The target was 2-dehydro-3-deoxy-6-phosphogalactonate aldolase from Enterobacterales.

Target sequence: MAKVVGSRGFVGAGTVLTEHQVYQVADAGGQLIISPNMEPSVIRASCELGLTSLPGIATPSEAFTALHAGASALKLFPAELITPAIVKAMRAVLPAEAVCLPVGGINPDAEQMRRYRQSGARGFGLGGGLYQPGISLTTLRERALAYNSAWHQADKK

Starting minibinder sequence: MRRLKKDDPIIIVSEEPANPEEESEEELLERLKKAFKEARELAEELQEVIDPDTKIFIAILNLPKQ

Computed backbone of the complex, before any changes:
Amino acid sequence: MAKVVGSRGFVGAGTVLTEHQVYQVADAGGQLIISPNMEPSVIRASCELGLTSLPGIATPSEAFTALHAGASALKLFPAELITPAIVKAMRAVLPAEAVCLPVGGINPDAEQMRRYRQSGARGFGLGGGLYQPGISLTTLRERALAYNSAWHQADKK
Amino acid sequence: MRRLKKDDPIIIVSEEPANPEEESEEELLERLKKAFKEARELAEELQEVIDPDTKIFIAILNLPKQ
């Protein structure tokens, strides 16, 4: 059994709305709890089970409540609404350790990614731009390469 | 692992619409186990393409609506 050195991703579910669903994901071996909304009972259950919690937020009030409940990072959702300027404003008041991840409409576009990264985003949530059910491995790898390349170009000064 | 570290992978989210058909808790559990196994295989494929300092998280959603 050859072991791939260090998994670099967490696997879980992306629309977890209730505490009961957190337990269902955990029972199935999931490690990641992602939500479109900020529900403290979902975040607390995730934290108590040692899972990674990524609730959706759009406002500082939601962000602080999520962090107090134990969120692992903040899903800035939808990114179409949460522009780089808004990210920068949120970063000015959030704890330095808080991780902000824009999600929604993120393309393998170095300029778009650069604007978010310079505003304080630490990474991105990639949806249908990367993966769709039934996608071929060849297409998935091509898209991943495009995002990886854009990410590196966005890191350059 | 309650807080993301600076070196943790970035999230890759794949979400599917909620299934409107009836699904028992046992059926959901099996569907989630299969989905997570497939997601882990995808993560391994992506690790061959993605540099160590690129952070990607993978989530595959298959939960039914309440």

All structures and binding effects here are model predictions, and experiments might show something different.

## Step 1: position 2

Mutating the binder from R to N at position 2 left predicted affinity about the same. The backbone of R2, in the N-terminal loop, had formed a hydrogen bond with the target's S72, whereas N2 made no lasting contact. The binder shifted, losing some contacts and gaining others, which may have balanced out. The starting sequence remained the best design so far.

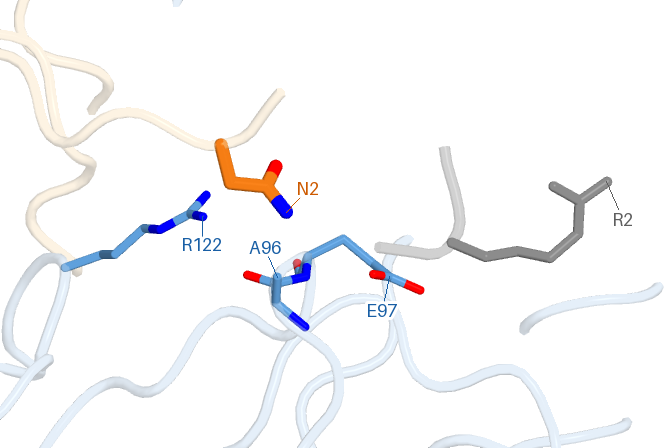
R to N at position 2 near target A96, E97 and R122, with the old binder overlaid on the new pose, the old side chain gray, the new one orange and target residues blue. These views use one predicted model apiece and draw its polar contacts as dashes; a bond that most other predictions lack is treated as absent in the text.

## Step 2: position 15

The mutation of E to Y at position 15, in the binder's first strand, was expected to enhance affinity. E15 had only grazed the target's G14, but Y15 rested against Y131 and P133 in a target loop. Aromatic and proline rings offer nonpolar surfaces that probably suited tyrosine better than a charged carboxylate. The binder also repositioned, bringing its P9 against target W151 and its I10 against target L101, so the benefit may not have been purely local. Y15 was carried forward.

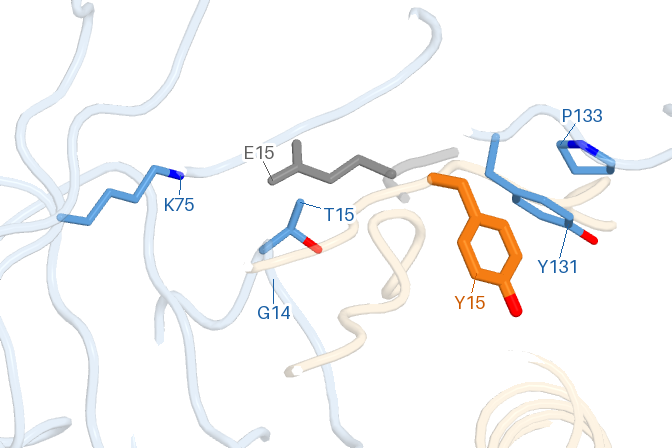
E to Y at position 15, with target G14, T15, K75, Y131 and P133.

## Step 3: position 42

Changing L to F at position 42, in the binder's helix, gave a predicted loss. Both side chains lay against the target's Y131 and L140, so the larger ring found no new partner. Meanwhile, the binder's Y15 lost touch with target P133, suggesting that the extra bulk disturbed nearby packing. L42 was retained.

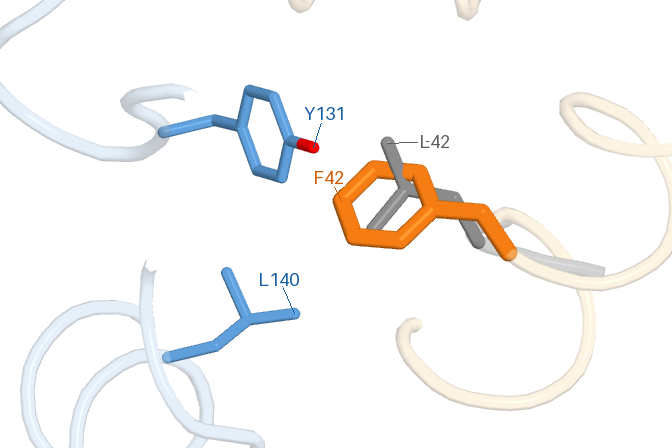
L to F at position 42, with target Y131 and L140.

## Step 4: position 58

In the binder's second strand, I to F at position 58 was expected to reduce affinity. Either residue formed backbone hydrogen bonds with the target's F10 and G12. The binder's other strand fared less well, as I10 lost its backbone pairing with target R122 and I12 left target I34. A bulky ring may have been hard to accommodate without moving the strands, and the mutation was dropped.

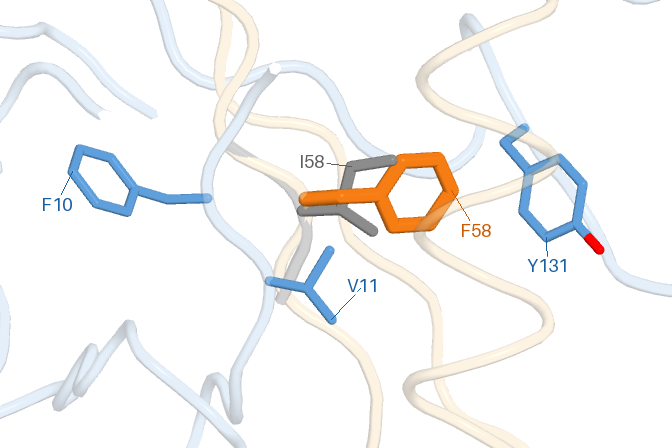
I to F at position 58, with target F10, V11 and Y131.

## Step 5: position 7

Predicted affinity was essentially unchanged by D to E at position 7, in the N-terminal loop. D7 had scarcely reached the target's R122, while the longer glutamate lay against it and formed a salt bridge. However, the binder's K6 lost its backbone hydrogen bond to the same arginine. One polar interaction seemed to have replaced another, and D7 stayed.

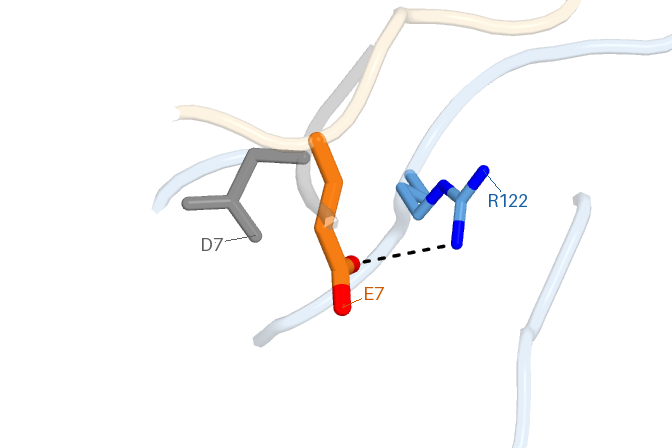
D to E at position 7, with target R122.

## Step 6: position 15

A predicted loss followed the mutation of Y to D at position 15. Aspartate formed a hydrogen bond with the target's T15 but gave up tyrosine's packing on Y131 and P133. Contacts made by the binder's P9, I10 and I12 also disappeared. Since both acidic residues tried here fared worse than tyrosine, the site appeared to favor ring packing over negative charge. Y15 was kept.

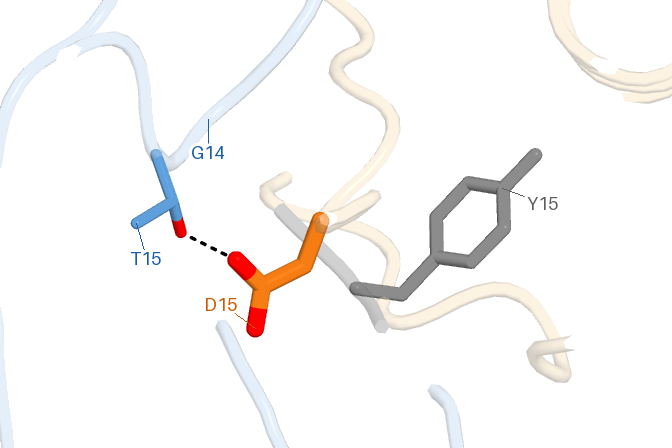
Y to D at position 15, with target G14 and T15 and the old binder overlaid on the new pose.

## Step 7: position 46

The mutation of L to Y at position 46, in the binder's helix, was expected to reduce affinity sharply. Leucine had nestled against the target's L130 and L140, whereas tyrosine touched A144 instead. The binder moved, and its K6, D8 and I10 lost their backbone hydrogen bonds to target R122. A long ring with a polar tip probably could not fit the nonpolar space that leucine had filled. L46 remained.

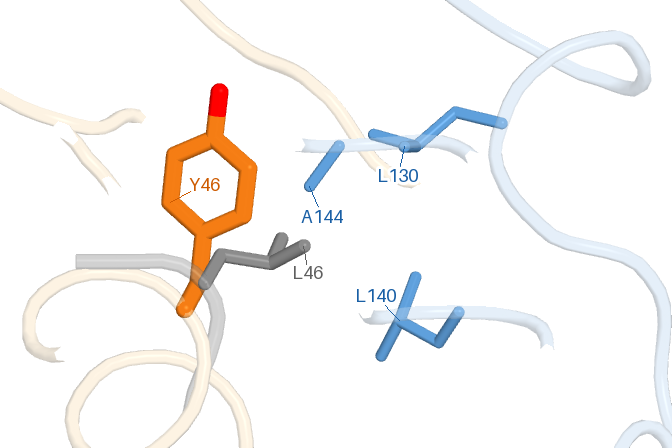
L to Y at position 46, with target L130, L140 and A144.

## Step 8: position 36

Replacing F with W at position 36, also in the helix, brought a predicted loss. Both rings covered the target's V11, G12, V25, A28, G29 and G30, whose small or absent side chains let an aromatic group lie close to the backbone. Tryptophan reached nothing new, while the binder's E25 lost its hydrogen bond to target H20 and its L61 came away from target T15. Phenylalanine apparently filled the space well enough already, and it was retained.

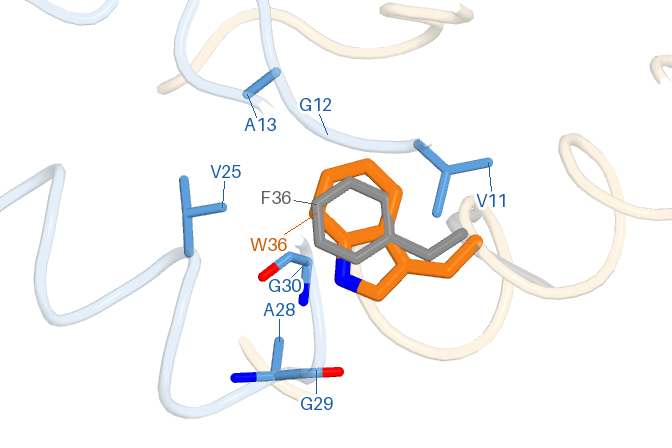
F to W at position 36, with target V11, G12, A13, V25, A28, G29 and G30.

## Step 9: position 25

Near the start of the binder's helix, E to M at position 25 was expected to reduce affinity. Glutamate had formed a hydrogen bond with H20 in a target helix, but methionine found no stable partner. With no other contacts changing, the lost bond was the likeliest cause: a thioether is a poor substitute for a carboxylate beside histidine. E25 stayed.

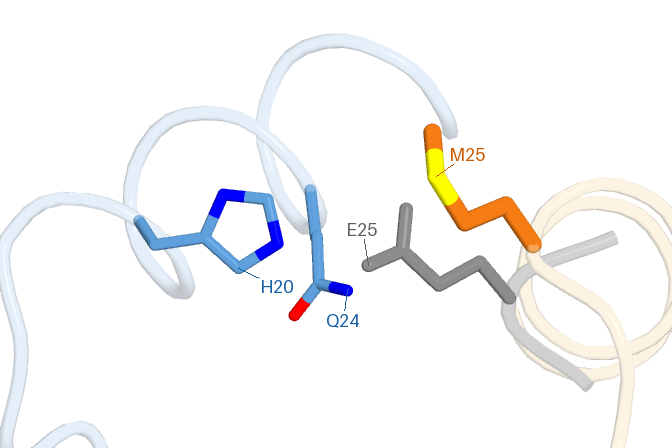
E to M at position 25, with target H20 and Q24.

## Step 10: position 11

Mutating I to F at position 11, in the first strand, produced a predicted gain. Isoleucine had touched the target's L126, and phenylalanine kept that contact while extending to W151. The ring thus spanned a target strand and a target helix, probably burying more nonpolar surface. The binder's I50 and D51 also gained contacts with N148 on that helix. The design carrying Y15 and F11 became the best design so far.

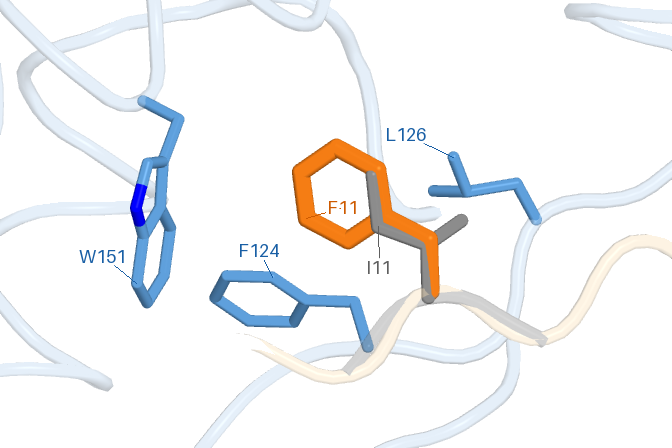
I to F at position 11, with target F124, L126 and W151.

## Step 11: position 7

The mutation of D to G at position 7 resulted in a predicted loss. In the best design so far, D7 lay against the target's R122, which glycine hardly reached. Farther along the binder, S14 lost its backbone pairing with target L126, and Y15 and L42 lost packing against the target loop carrying Y131 and P133. Given that glutamate had been tolerated, an acidic side chain may have helped anchor this loop, although glycine's flexibility could also have mattered. D7 was kept.

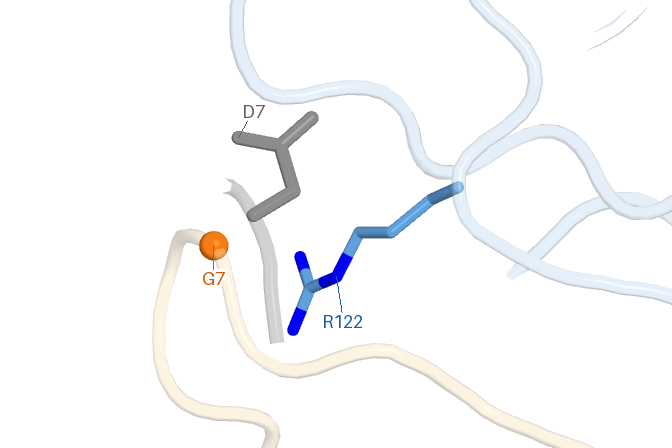
D to G at position 7, with target R122.

## Step 12: position 11

Going from F to W at position 11 made little difference to predicted affinity. Tryptophan preserved the contact with target L126 but exchanged W151 for Y147 and N148. Both aromatic residues therefore reached the target helix, which isoleucine had not, and that reach may have mattered more than the exact partner. With no clear advantage from the larger ring, F11 remained.

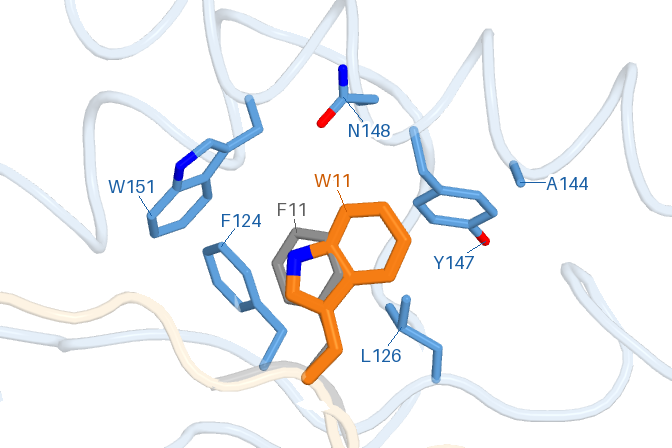
F to W at position 11, with target F124, L126, A144, Y147, N148 and W151.

## Step 13: position 9

In the loop before the first strand, P to S at position 9 was predicted to be roughly neutral. Proline had leaned on the target's W151, and serine kept that contact while adding a hydrogen bond to it. The bond may only have compensated for proline's rigidity and nonpolar surface. P9 was retained.

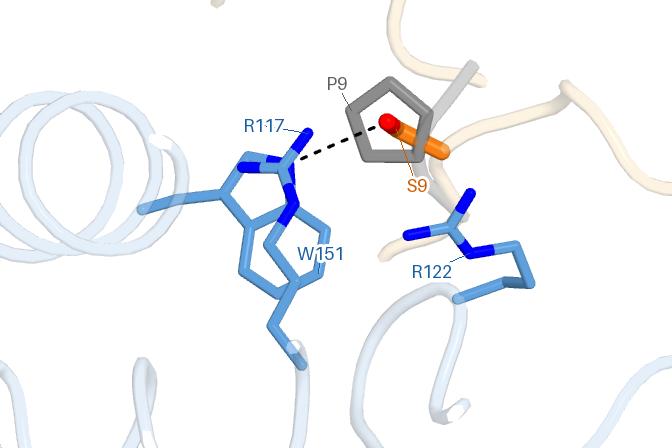
P to S at position 9, with target R117, R122 and W151.

## Step 14: position 58

Shortening I to V at position 58 gave neither a predicted gain nor a loss. Valine maintained the backbone hydrogen bonds to target F10 and G12 but lost isoleucine's contact with V11, while the binder's A59 and I60 settled against target A13. Isoleucine and valine are both β-branched and well suited to strands, which may explain why they were interchangeable where phenylalanine was not. I58 stayed.

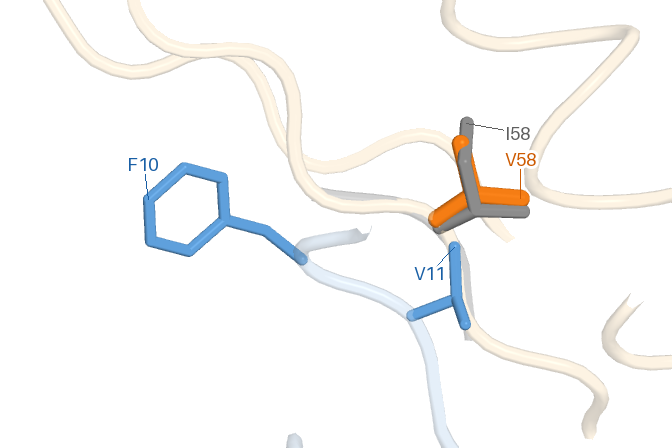
I to V at position 58, with target F10 and V11.

## Step 15: position 43

The helix mutation of A to M at position 43 was expected to leave affinity much as it was. Alanine had made no persistent contact, whereas methionine reached the target's G9 and F10. The binder's K55 and F57 also gained contacts, but its I50 left target N148 and its I58 left target V11. Packing seemed to have been redistributed with no net benefit, and A43 was kept.

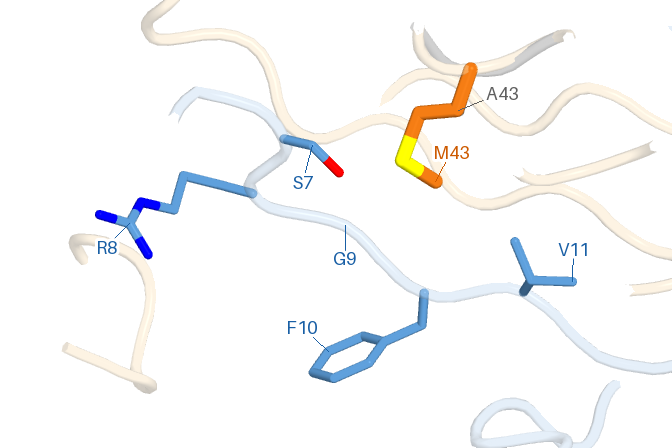
A to M at position 43, with target S7, R8, G9, F10 and V11.

## Step 16: position 32

Exchanging L for I at position 32, in the helix, led to a predicted loss. Both isomers touched the target's A28, so the local contact did not explain the result. Elsewhere, the binder's L29 left target D27, its Y15 left target P133, and its S14 lost backbone pairing with target L126. Isoleucine's β-branch is less favorable in a helix and may have altered how the binder sat. L32 remained.

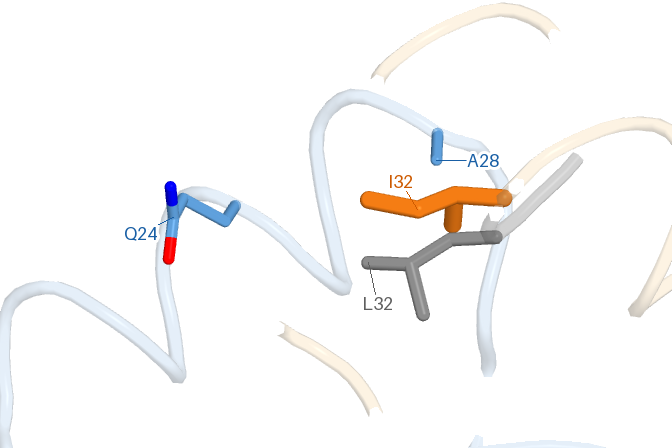
L to I at position 32, with target Q24 and A28.

## Step 17: position 46

The mutation of L to G at position 46 caused a large predicted loss. Glycine could not replace leucine's packing against the target's L130 and L140. The binder's neighboring E45 and E48 also lost their salt bridges to target R141, and its F11 parted from target W151. Glycine probably left a cavity and loosened the helix. Together with the tyrosine result, this suggested a site needing a nonpolar side chain of closely matched size, and L46 was retained.

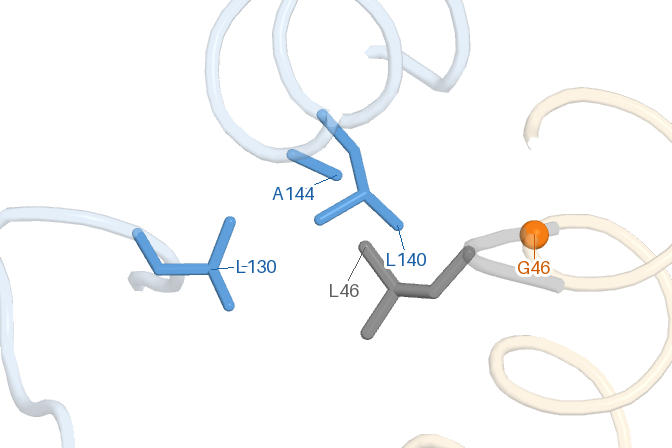
L to G at position 46, with target L130, L140 and A144.

## Step 18: position 50

In the loop after the binder's helix, I to F at position 50 left predicted affinity nearly unchanged. Phenylalanine kept isoleucine's contacts with target A144 and N148 and added Y147. Next to it, however, the binder's D51 lost its hydrogen bonds to target N148 and its packing on target H152. These changes may have offset each other, and I50 stayed.

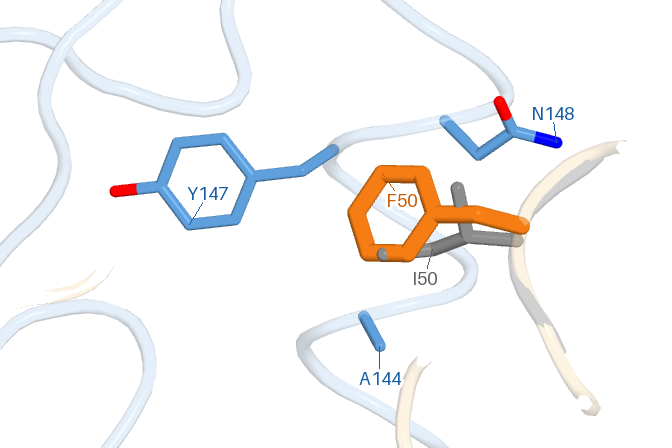
I to F at position 50, with target A144, Y147 and N148.

## What the predictions favored

The best design overall came from step 10 and carried two mutations, E to Y at position 15 and I to F at position 11. It showed a large predicted gain in affinity over the start, and its interface was modelled with confidence.

Final sequence: MRRLKKDDPIFIVSYEPANPEEESEEELLERLKKAFKEARELAEELQEVIDPDTKIFIAILNLPKQ

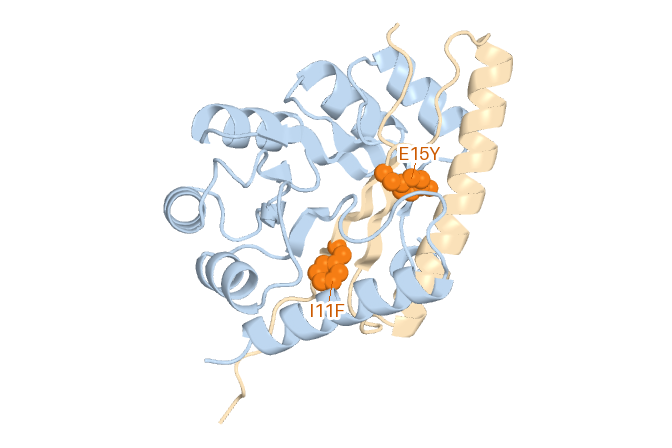
The final complex, with the target pale blue, the binder pale orange and the side chains that differ from the start as orange spheres.

The predictions favored a binder whose strands paired with the target's backbone: I10, I12 and S14 along target R122, F124 and L126, and I58 and I60 along target F10, G12 and G14. On this framework, they preferred aromatic side chains that reached additional surface, with tyrosine at position 15 against target Y131 and P133, and phenylalanine or tryptophan at position 11 between target L126 and the nearby helix. Position 58 suited a compact β-branched residue.

The binder's helix called for a close nonpolar fit. Leucine at position 46, against target L130 and L140, was the most sensitive residue tested, while leucine at 32 and 42 and phenylalanine at 36 each outperformed the alternative tried. Among polar contacts, the predictions favored glutamate at 25 for target H20 and an acidic residue at 7 beside target R122. The salt bridges from E45 and E48 to target R141 and the hydrogen bonds from D51 to target N148 and H152 were also present, though those binder residues were never mutated.

The predictions argued against larger rings at 36, 42, 46 and 58, glycine at 7 or 46, β-branching at 32, methionine at 25 and an acidic residue at 15. Extra contacts at 7, 9, 43 and 50 brought no clear predicted gain, and were often accompanied by the loss of contacts elsewhere.